Changes to a minibinder for an HD domain-containing protein

The target is an HD domain-containing protein from Bacteria candidate phyla.

Target sequence: MKNLTDLFKLLEITRDQPQYGYALVGIHQGDQSNLAEHHYLVTFIAWQIALHVKDAGAKIDVEKVLEFSLIHDLGELFGGDIAMPYARVNPKAKVLAKAFESENHQFLSKFFGKEKRHFLELSSEIMEAESDEALIAKIADYMELAHFRFHMKTFDKWDVELIGPKILEKISKIKDQIAKKELGKFLEMWVNQMPDKKAIDVIESGENGGNG

Starting binder sequence: GAKERFERFLAEKVALLDERERAFAEARARGDFFEALMIGARAQGVANLIFQRLFEAGDPDFDDLERRIVERILRGMEQLMEVKRKIDAEDEAN

In silico complex, binder last:
């Protein structure tokens, strides 16, 4: 039963899986981001960032960035890591959650037919986040998180302390020097256009630590 | 107010979870394992949503509900792992 039409049916689940994920401090009403919305928005952001640096002369495989972005969270298709706060204090739950996560990627890959190995390689590489293309997809992932938090009007000091350092870390690992420089300039521009001065503080504090 | 709206949200989502878990069990009993996978994954999504909202609220009035939701999530994970193995076994037999 492992064929493309079954894969397309499985993808329907992305409409029902909540994505926005870490325990959110504050009160939400109604709208929870789902896995489908997350993948679309991350992919669009990653696509435009990749084009931006490529237009500046960087050696970036835009197709690979798109593929990483499209599949980066499909390991959550059958359930999020709902038990993460609980798993930290319950060893039995932690073991189960880890086994569940590991099995999901392997099981899902079987529906890709001839592309099974390609999907597994993309999944492994995006998790390791070592290539410039994977790093760009991860940067877009954090930018999407920030924009969701702005949309919900819940962006706060915790987001500054999480998102900013993670983006700066990924930029620091970029090997293509043109991409690295352009991403740094883009991050500064992006932060300056945000409505909250807290994002500016992140860049200023990280600038001294990011010169390595 | 806000607490009453939250309690209505919880009641609605718990009812949806009950229905999906029932349908999940029925599909498994029929041996419709692909259908069971779809329903069970969606049940995880509802349970996940309930848990995230309970955790965010941090209201002790809901501690017992939160604990029961976590237990249902963990049980569902075990059942989904079995369903996936059943699907694999069917494919190998074909």
């Amino acid at each position: 039963m492992k064929n493309l039409t079954d894969l397309f049916k499985l993808l329907e689940i992305t409409r029902d899986q909540p994505q926005y994920g870490y325990a959110l401090v504050g009160i939400h009403q109604g709208d929870q981001s789902n896995l489908a919305e997350h993948h679309y928005l991350v992919t669009f952001i990653a696509w435009q960032i990749a084009l931006h640096v490529k237009d500046a002369g960087a050696k970036i495989d835009v197709e690979k960035v798109l593929e990483f972005s499209l599949i980066h969270d499909l390991g959550e298709l059958f359930g999020g890591d709902i038990a993460m706060p609980y798993a930290r204090v319950n060893p039995k739950a932690k073991v189960l959650a880890k086994a569940f996560e590991s099995e999901n990627h392997q099981f899902l890959s079987k529906f890709f037919g001839k592309e099974k190995r390609h999907f597994l390689e993309l999944s492994s590489e995006i998790m390791e986040a070592e290539s410039d293309e994977a790093l760009i997809a991860k940067i877009a992932d954090y930018m999407e998180l920030a924009h969701f938090r702005f949309h919900m009007k819940t962006f706060d000091k915790w987001d500054v302390e999480l998102i900013g350092p993670k983006i700066l870390e990924k930029i620091s690992k970029i090997k293509d020097q043109i991409a690295k420089k352009e991403l740094g300039k883009f991050l500064e521009m992006w932060v300056n256009q945000m409505p909250d001065k807290k994002a500016i503080d992140v860049i200023e504090s990280g600038e001294n630590g990011g010169n390595g | 107010g806000a607490k009453e709206r939250f309690e209505r949200f919880l009641a609605e989502k718990v009812a949806l979870l009950d229905e999906r878990e029932r349908a999940f069990a029925e599909a498994r009993a029929r041996g419709d394992f692909f259908e069971a996978l779809m329903i069970g994954a969606r049940a995880q999504g509802v349970a996940n949503l309930i848990f995230q909202r309970l955790f965010e609220a941090g209201d002790p009035d809901f501690d017992d509900l939160e604990r029961r939701i976590v237990e249902r999530i963990l049980r569902g994970m075990e059942q989904l792992m079995e369903v996936k193995r059943k699907i694999d076994a069917e494919d190998e037999a074909n």

All structures and effects on binding described here are computed predictions, not measurements.

1. Q: Is K84R expected to increase the affinity of the binder for the target?

A: No; no change is expected. On the binder's third helix, K84 forms a salt bridge with target E103, hydrogen-bonds to target N104 and lies against target F107. Arginine keeps the N104 and F107 contacts but trades the salt bridge for contact with target F100, while binder D88 comes away from F107. The gains and losses may cancel. The starting design remains the running best.

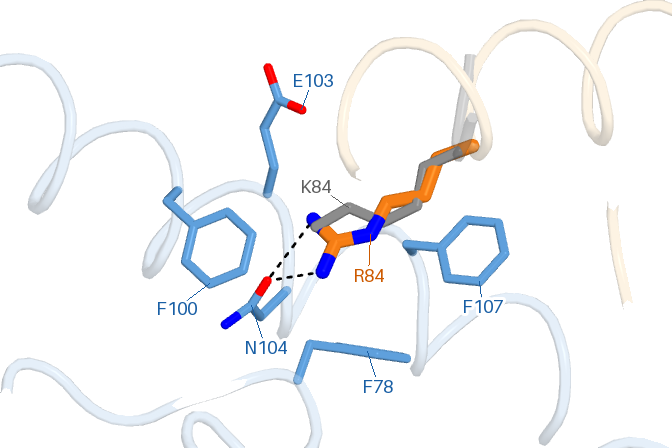
K84R, with the old side chain in gray, the new one in orange, and target residues including F100, E103, N104 and F107 in blue. These views use one predicted model apiece and draw its polar contacts as dashes; a bond that most other predictions lack is treated as absent in the text.

2. Q: Does E78W tend to improve or spoil predicted binding?

A: It seems to do neither. Binder E78, on helix 3, rests against target L96, and the much larger tryptophan finds no additional partner. The change is not kept.

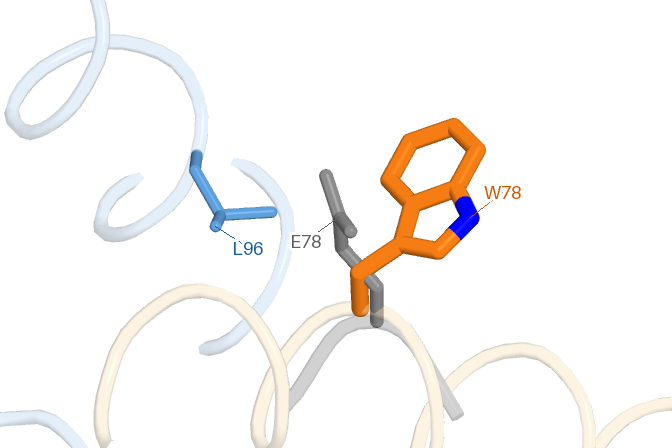
E78W beside target L96.

3. Q: In which direction does the modelled affinity move with L37F and L80E together?

A: Downward. On binder helix 2, F37 meets target L10, F78 and F107, as the leucine does. On helix 3, E80 still lies against target F100. Elsewhere, binder L49 loses target Q32 and binder D88 loses target F107. A carboxylate may be costly beside a nonpolar ring, or phenylalanine may crowd the site that leucine fills, but neither change is tested alone. Both are discarded.

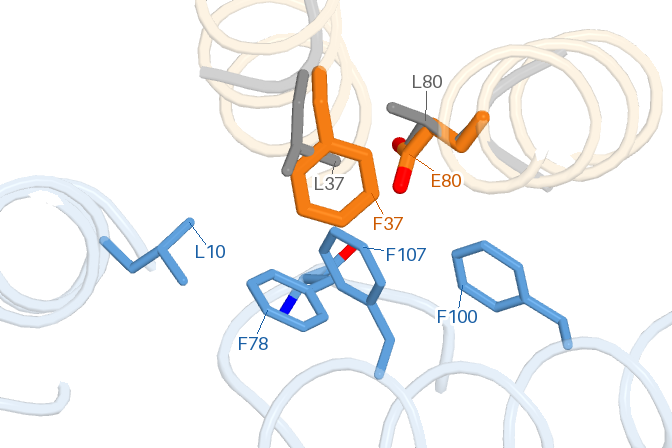
L37F and L80E with target L10, F78, F100 and F107.

4. Q: What happens to predicted affinity with M77F and D91E?

A: It holds steady. Both positions are on binder helix 3. M77 sits among target I82, L96 and F100, and phenylalanine exchanges I82 for target A97, plausibly offering a similar hydrophobic fit. Binder D91 forms a salt bridge with target K2, whereas E91 only grazes target K2 and N3. Neither change is carried forward.

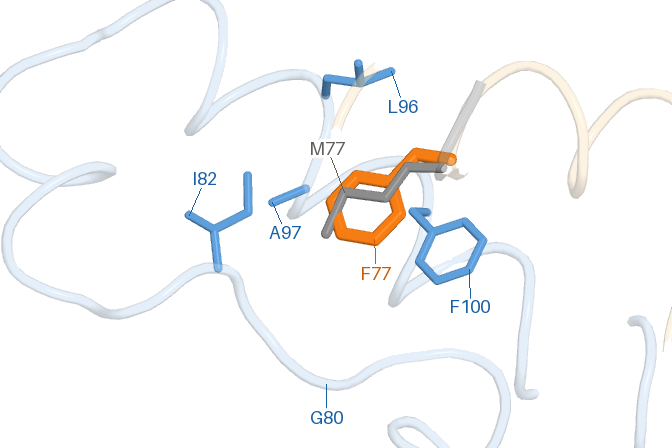
M77F among target I82, L96, A97 and F100.

5. Q: Where does the design with L49R and D88S land relative to the running best?

A: On par, by prediction. On binder helix 2, position 49 shifts its contact from target Q32 to target P18. On helix 3, D88 has salt bridges to target K2 and K110 and touches target F107, while serine offers just a hydrogen bond to K110. These salt bridges may be worth little, unless the arginine compensates for them. The running best stays as it is.

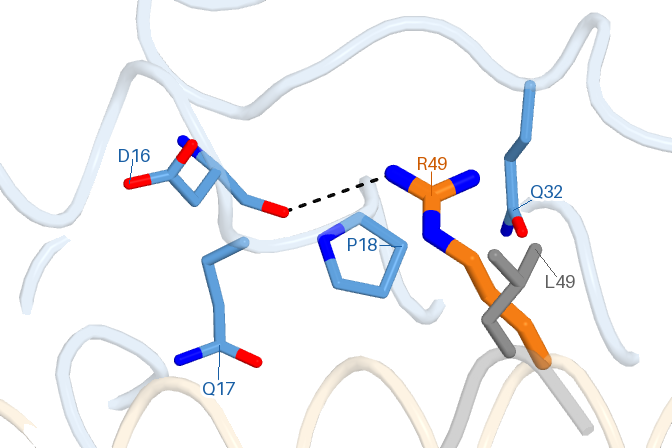
L49R near target D16, Q17, P18 and Q32.

6. Q: Should the design with F34R and A41I be considered a downgrade from the running best?

A: Yes, a large predicted downgrade. On binder helix 2, F34 nestles among target D6, K9, L10 and F111, and arginine replaces all that packing with a salt bridge to D6. Further along the helix, I41 retains alanine's contacts with target I13 and F78 but loses the backbone hydrogen bond to target Q17. Binder L37 and M38 both lose target L10, and M38 also loses target K9. New contacts, from binder N48 to the backbone of target G79 and from binder L49 to target Q29, do not make up the difference. Losing the ring, adding a branched side chain in a tight space, or both may unseat this stretch of helix. Both changes are dropped.

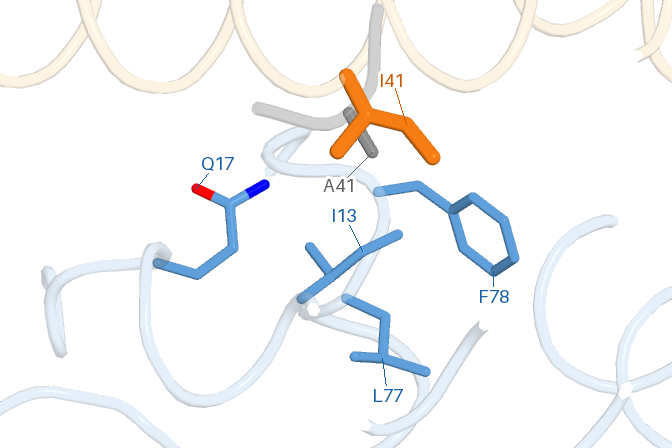
A41I with target I13, Q17, L77 and F78.

7. Q: Are F51E and F55Y together expected to increase affinity for the target?

A: Yes, an increase is expected. Both lie on binder helix 2. F51 only brushes target I82, and E51 brushes target I82 and A83. Y55 rests on target P85, as the phenylalanine does. Nearby, binder N48 gains a hydrogen bond to the backbone of target G80. More polar side chains may suit the exposed backbone of this target loop, though the contacts shift little and neither change can be credited alone. This design becomes the running best.

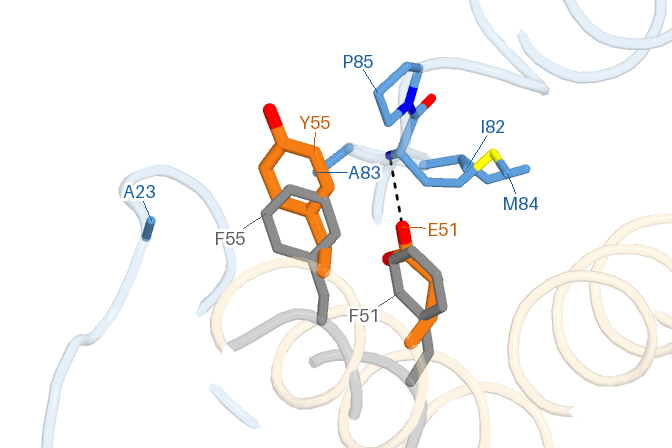
F51E and F55Y alongside target I82, A83, M84 and P85.

8. Q: Would you expect E78I to improve or spoil binding?

A: It is predicted to do neither. Isoleucine touches target L96, as glutamate does, while binder L37, E56 and M81 lose target L10, A23 and A99, respectively. Together with E78W, this suggests that extra hydrophobicity earns nothing at this helix 3 position. E78 stays.

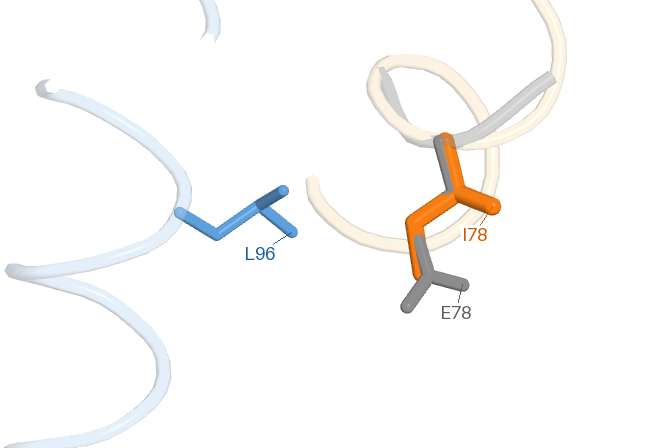
E78I next to target L96.

9. Q: Which way does the computed affinity move with D88L?

A: Nowhere; it stays put. Leucine keeps helix 3 in contact with target F107 and K110 but cannot form aspartate's salt bridges to target K2 and K110. Binder D91 also loses its bridge to K2, and binder L37 parts from target L10. Water competes for exposed charges, which may explain why these pairs seem dispensable. The change is set aside.

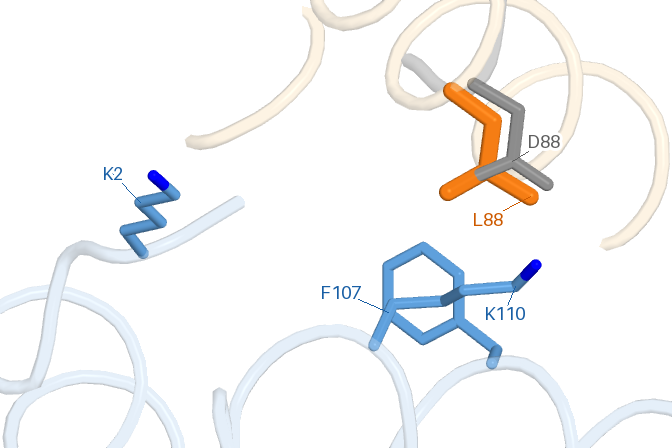
D88L with target K2, F107 and K110.

10. Q: How does predicted affinity respond to K84H?

A: It holds steady. Histidine stays against target F107, replaces the salt bridge to target E103 with a hydrogen bond, and gives up the hydrogen bond to target N104. Histidine is usually uncharged, so this binder position seems not to need a positive charge. The change is not adopted.

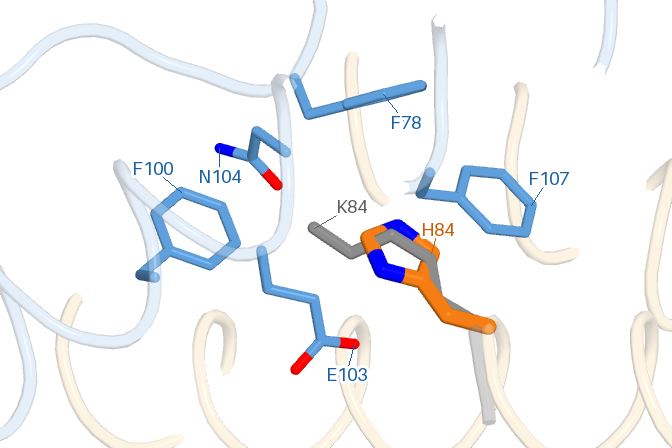
K84H near target F100, E103, N104 and F107.

11. Q: Where does the design with V70L and D88L stand against the running best?

A: Level with it, as modelled. On binder helix 3, V70 has no consistent partner in the running best, and the longer leucine reaches target Y86. Binder L88 again touches target F107 and K110, and the salt bridges from binder positions 88 and 91 again disappear. Since D88L alone is neutral, the Y86 contact appears to add little. Neither change is kept.

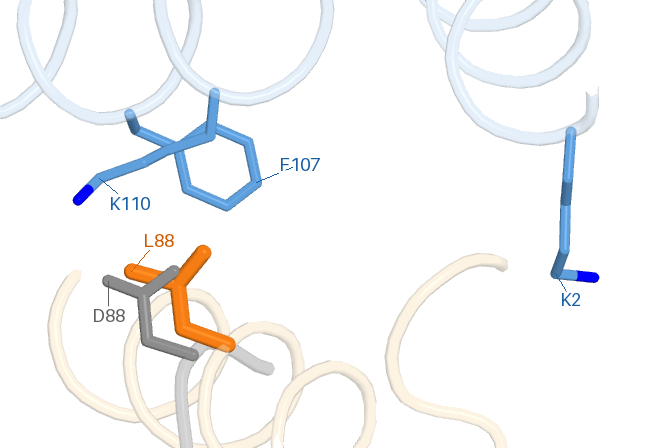
D88L beside target K2, F107 and K110.

12. Q: Does E51A count as a downgrade from the running best?

A: No, it is predicted to be essentially a lateral move. Alanine gives up glutamate's light contact with target I82 and A83. Binder N48 loses its hydrogen bond to target G80, and binder M77 loses I82. The gain in design 7 therefore seems to need neither the glutamate nor that hydrogen bond. It could come from Y55, from removing F51, or from both. E51 stays.

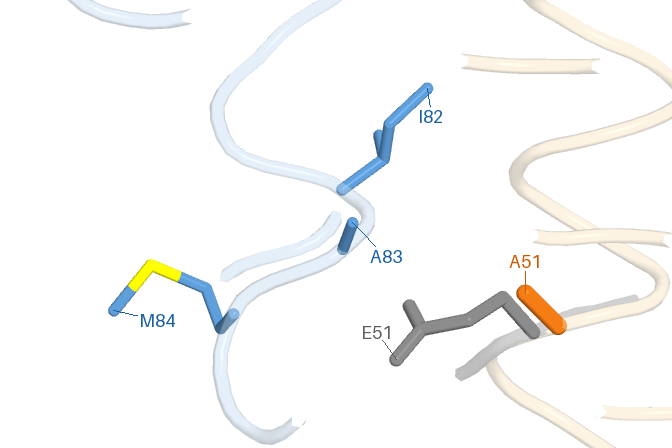
E51A near target I82, A83 and M84.

13. Q: Is D63S expected to raise the binder's affinity?

A: No; no change is expected. D63, on binder helix 3, only skims target Y86, and serine has no lasting contact, as might be expected at the interface's edge. Binder E51 settles against target I82 and binder E66 against target M84, while binder M77 loses I82. The running best keeps D63.

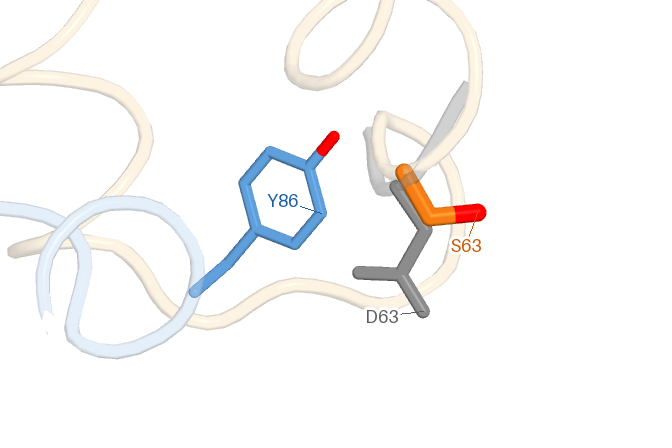
D63S and target Y86.

14. Q: Does K84Q tend to improve or spoil modelled binding?

A: It tends to improve it. Glutamine keeps the hydrogen bond to target N104 and the contact with target F107, without the salt bridge to target E103. On helix 2, binder Q44 gains contact with target F78 and G79, while binder L37 loses target L10. A neutral side chain that still bonds to N104 may suit these aromatic surroundings: lysine and arginine make that bond but carry a charge, and histidine misses it. K84Q joins the running best.

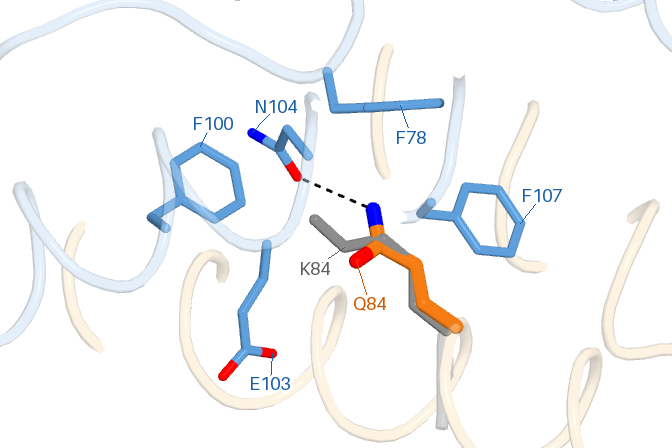
K84Q among target F78, F100, E103, N104 and F107.

15. Q: In which direction does predicted affinity move with E56Y?

A: In neither; it stays put. E56, on binder helix 2, makes only glancing contact with target A23. Tyrosine lies against target L24, but binder Q44 loses target F78 and G79, so a gain in one place may be offset in another. The change is not kept.

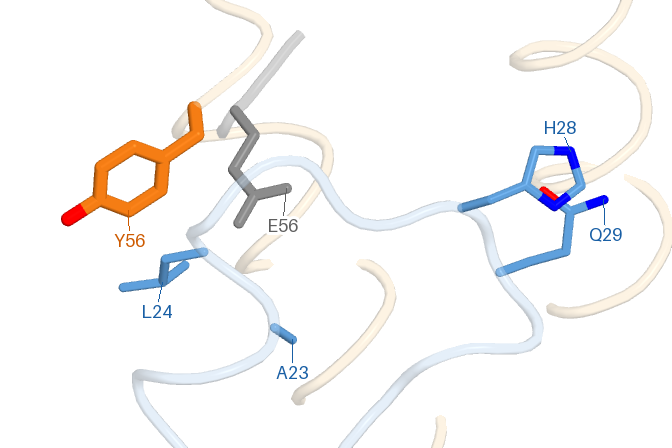
E56Y near target A23, L24, H28 and Q29.

The best design overall is design 14, carrying F51E, F55Y and K84Q. It is predicted to bind better than the starting design, and its interface is modelled with confidence.

Final binder sequence: GAKERFERFLAEKVALLDERERAFAEARARGDFFEALMIGARAQGVANLIEQRLYEAGDPDFDDLERRIVERILRGMEQLMEVQRKIDAEDEAN

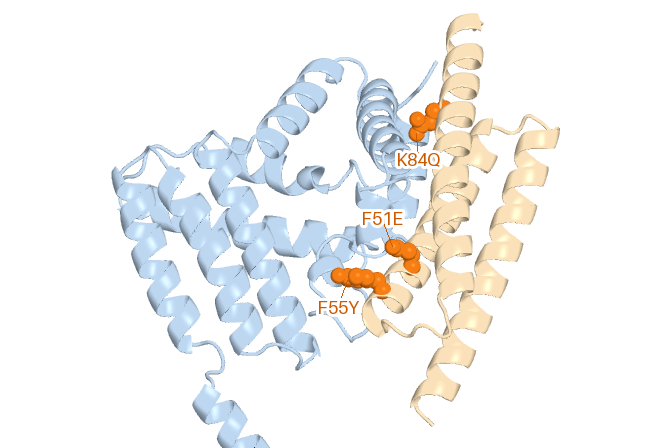
The final complex, with the target in pale blue, the binder in pale orange, and the side chains from F51E, F55Y and K84Q as orange spheres.

The predictions favor a hydrophobic face across binder helices 2 and 3. Binder F34, L37, M38 and A41 cover target L10, I13, F78, F107 and F111, while binder I73, L74, M77, L80 and M81 cover target I82, L96 and F100. The safest choices are an aromatic ring at binder position 34, a small residue at 41 and leucines at 37 and 80. Avoid F34R with A41I and L37F with L80E, although the cause within each pair is unresolved.

Around that face, the predictions favor glutamine at binder position 84, hydrogen-bonded to target N104, and tyrosine at binder position 55, against target P85, combined with glutamate or alanine at binder position 51. More hydrophobic side chains at binder positions 56, 70 and 78 bring no predicted gain, and the salt bridges from binder D88 and D91 appear optional.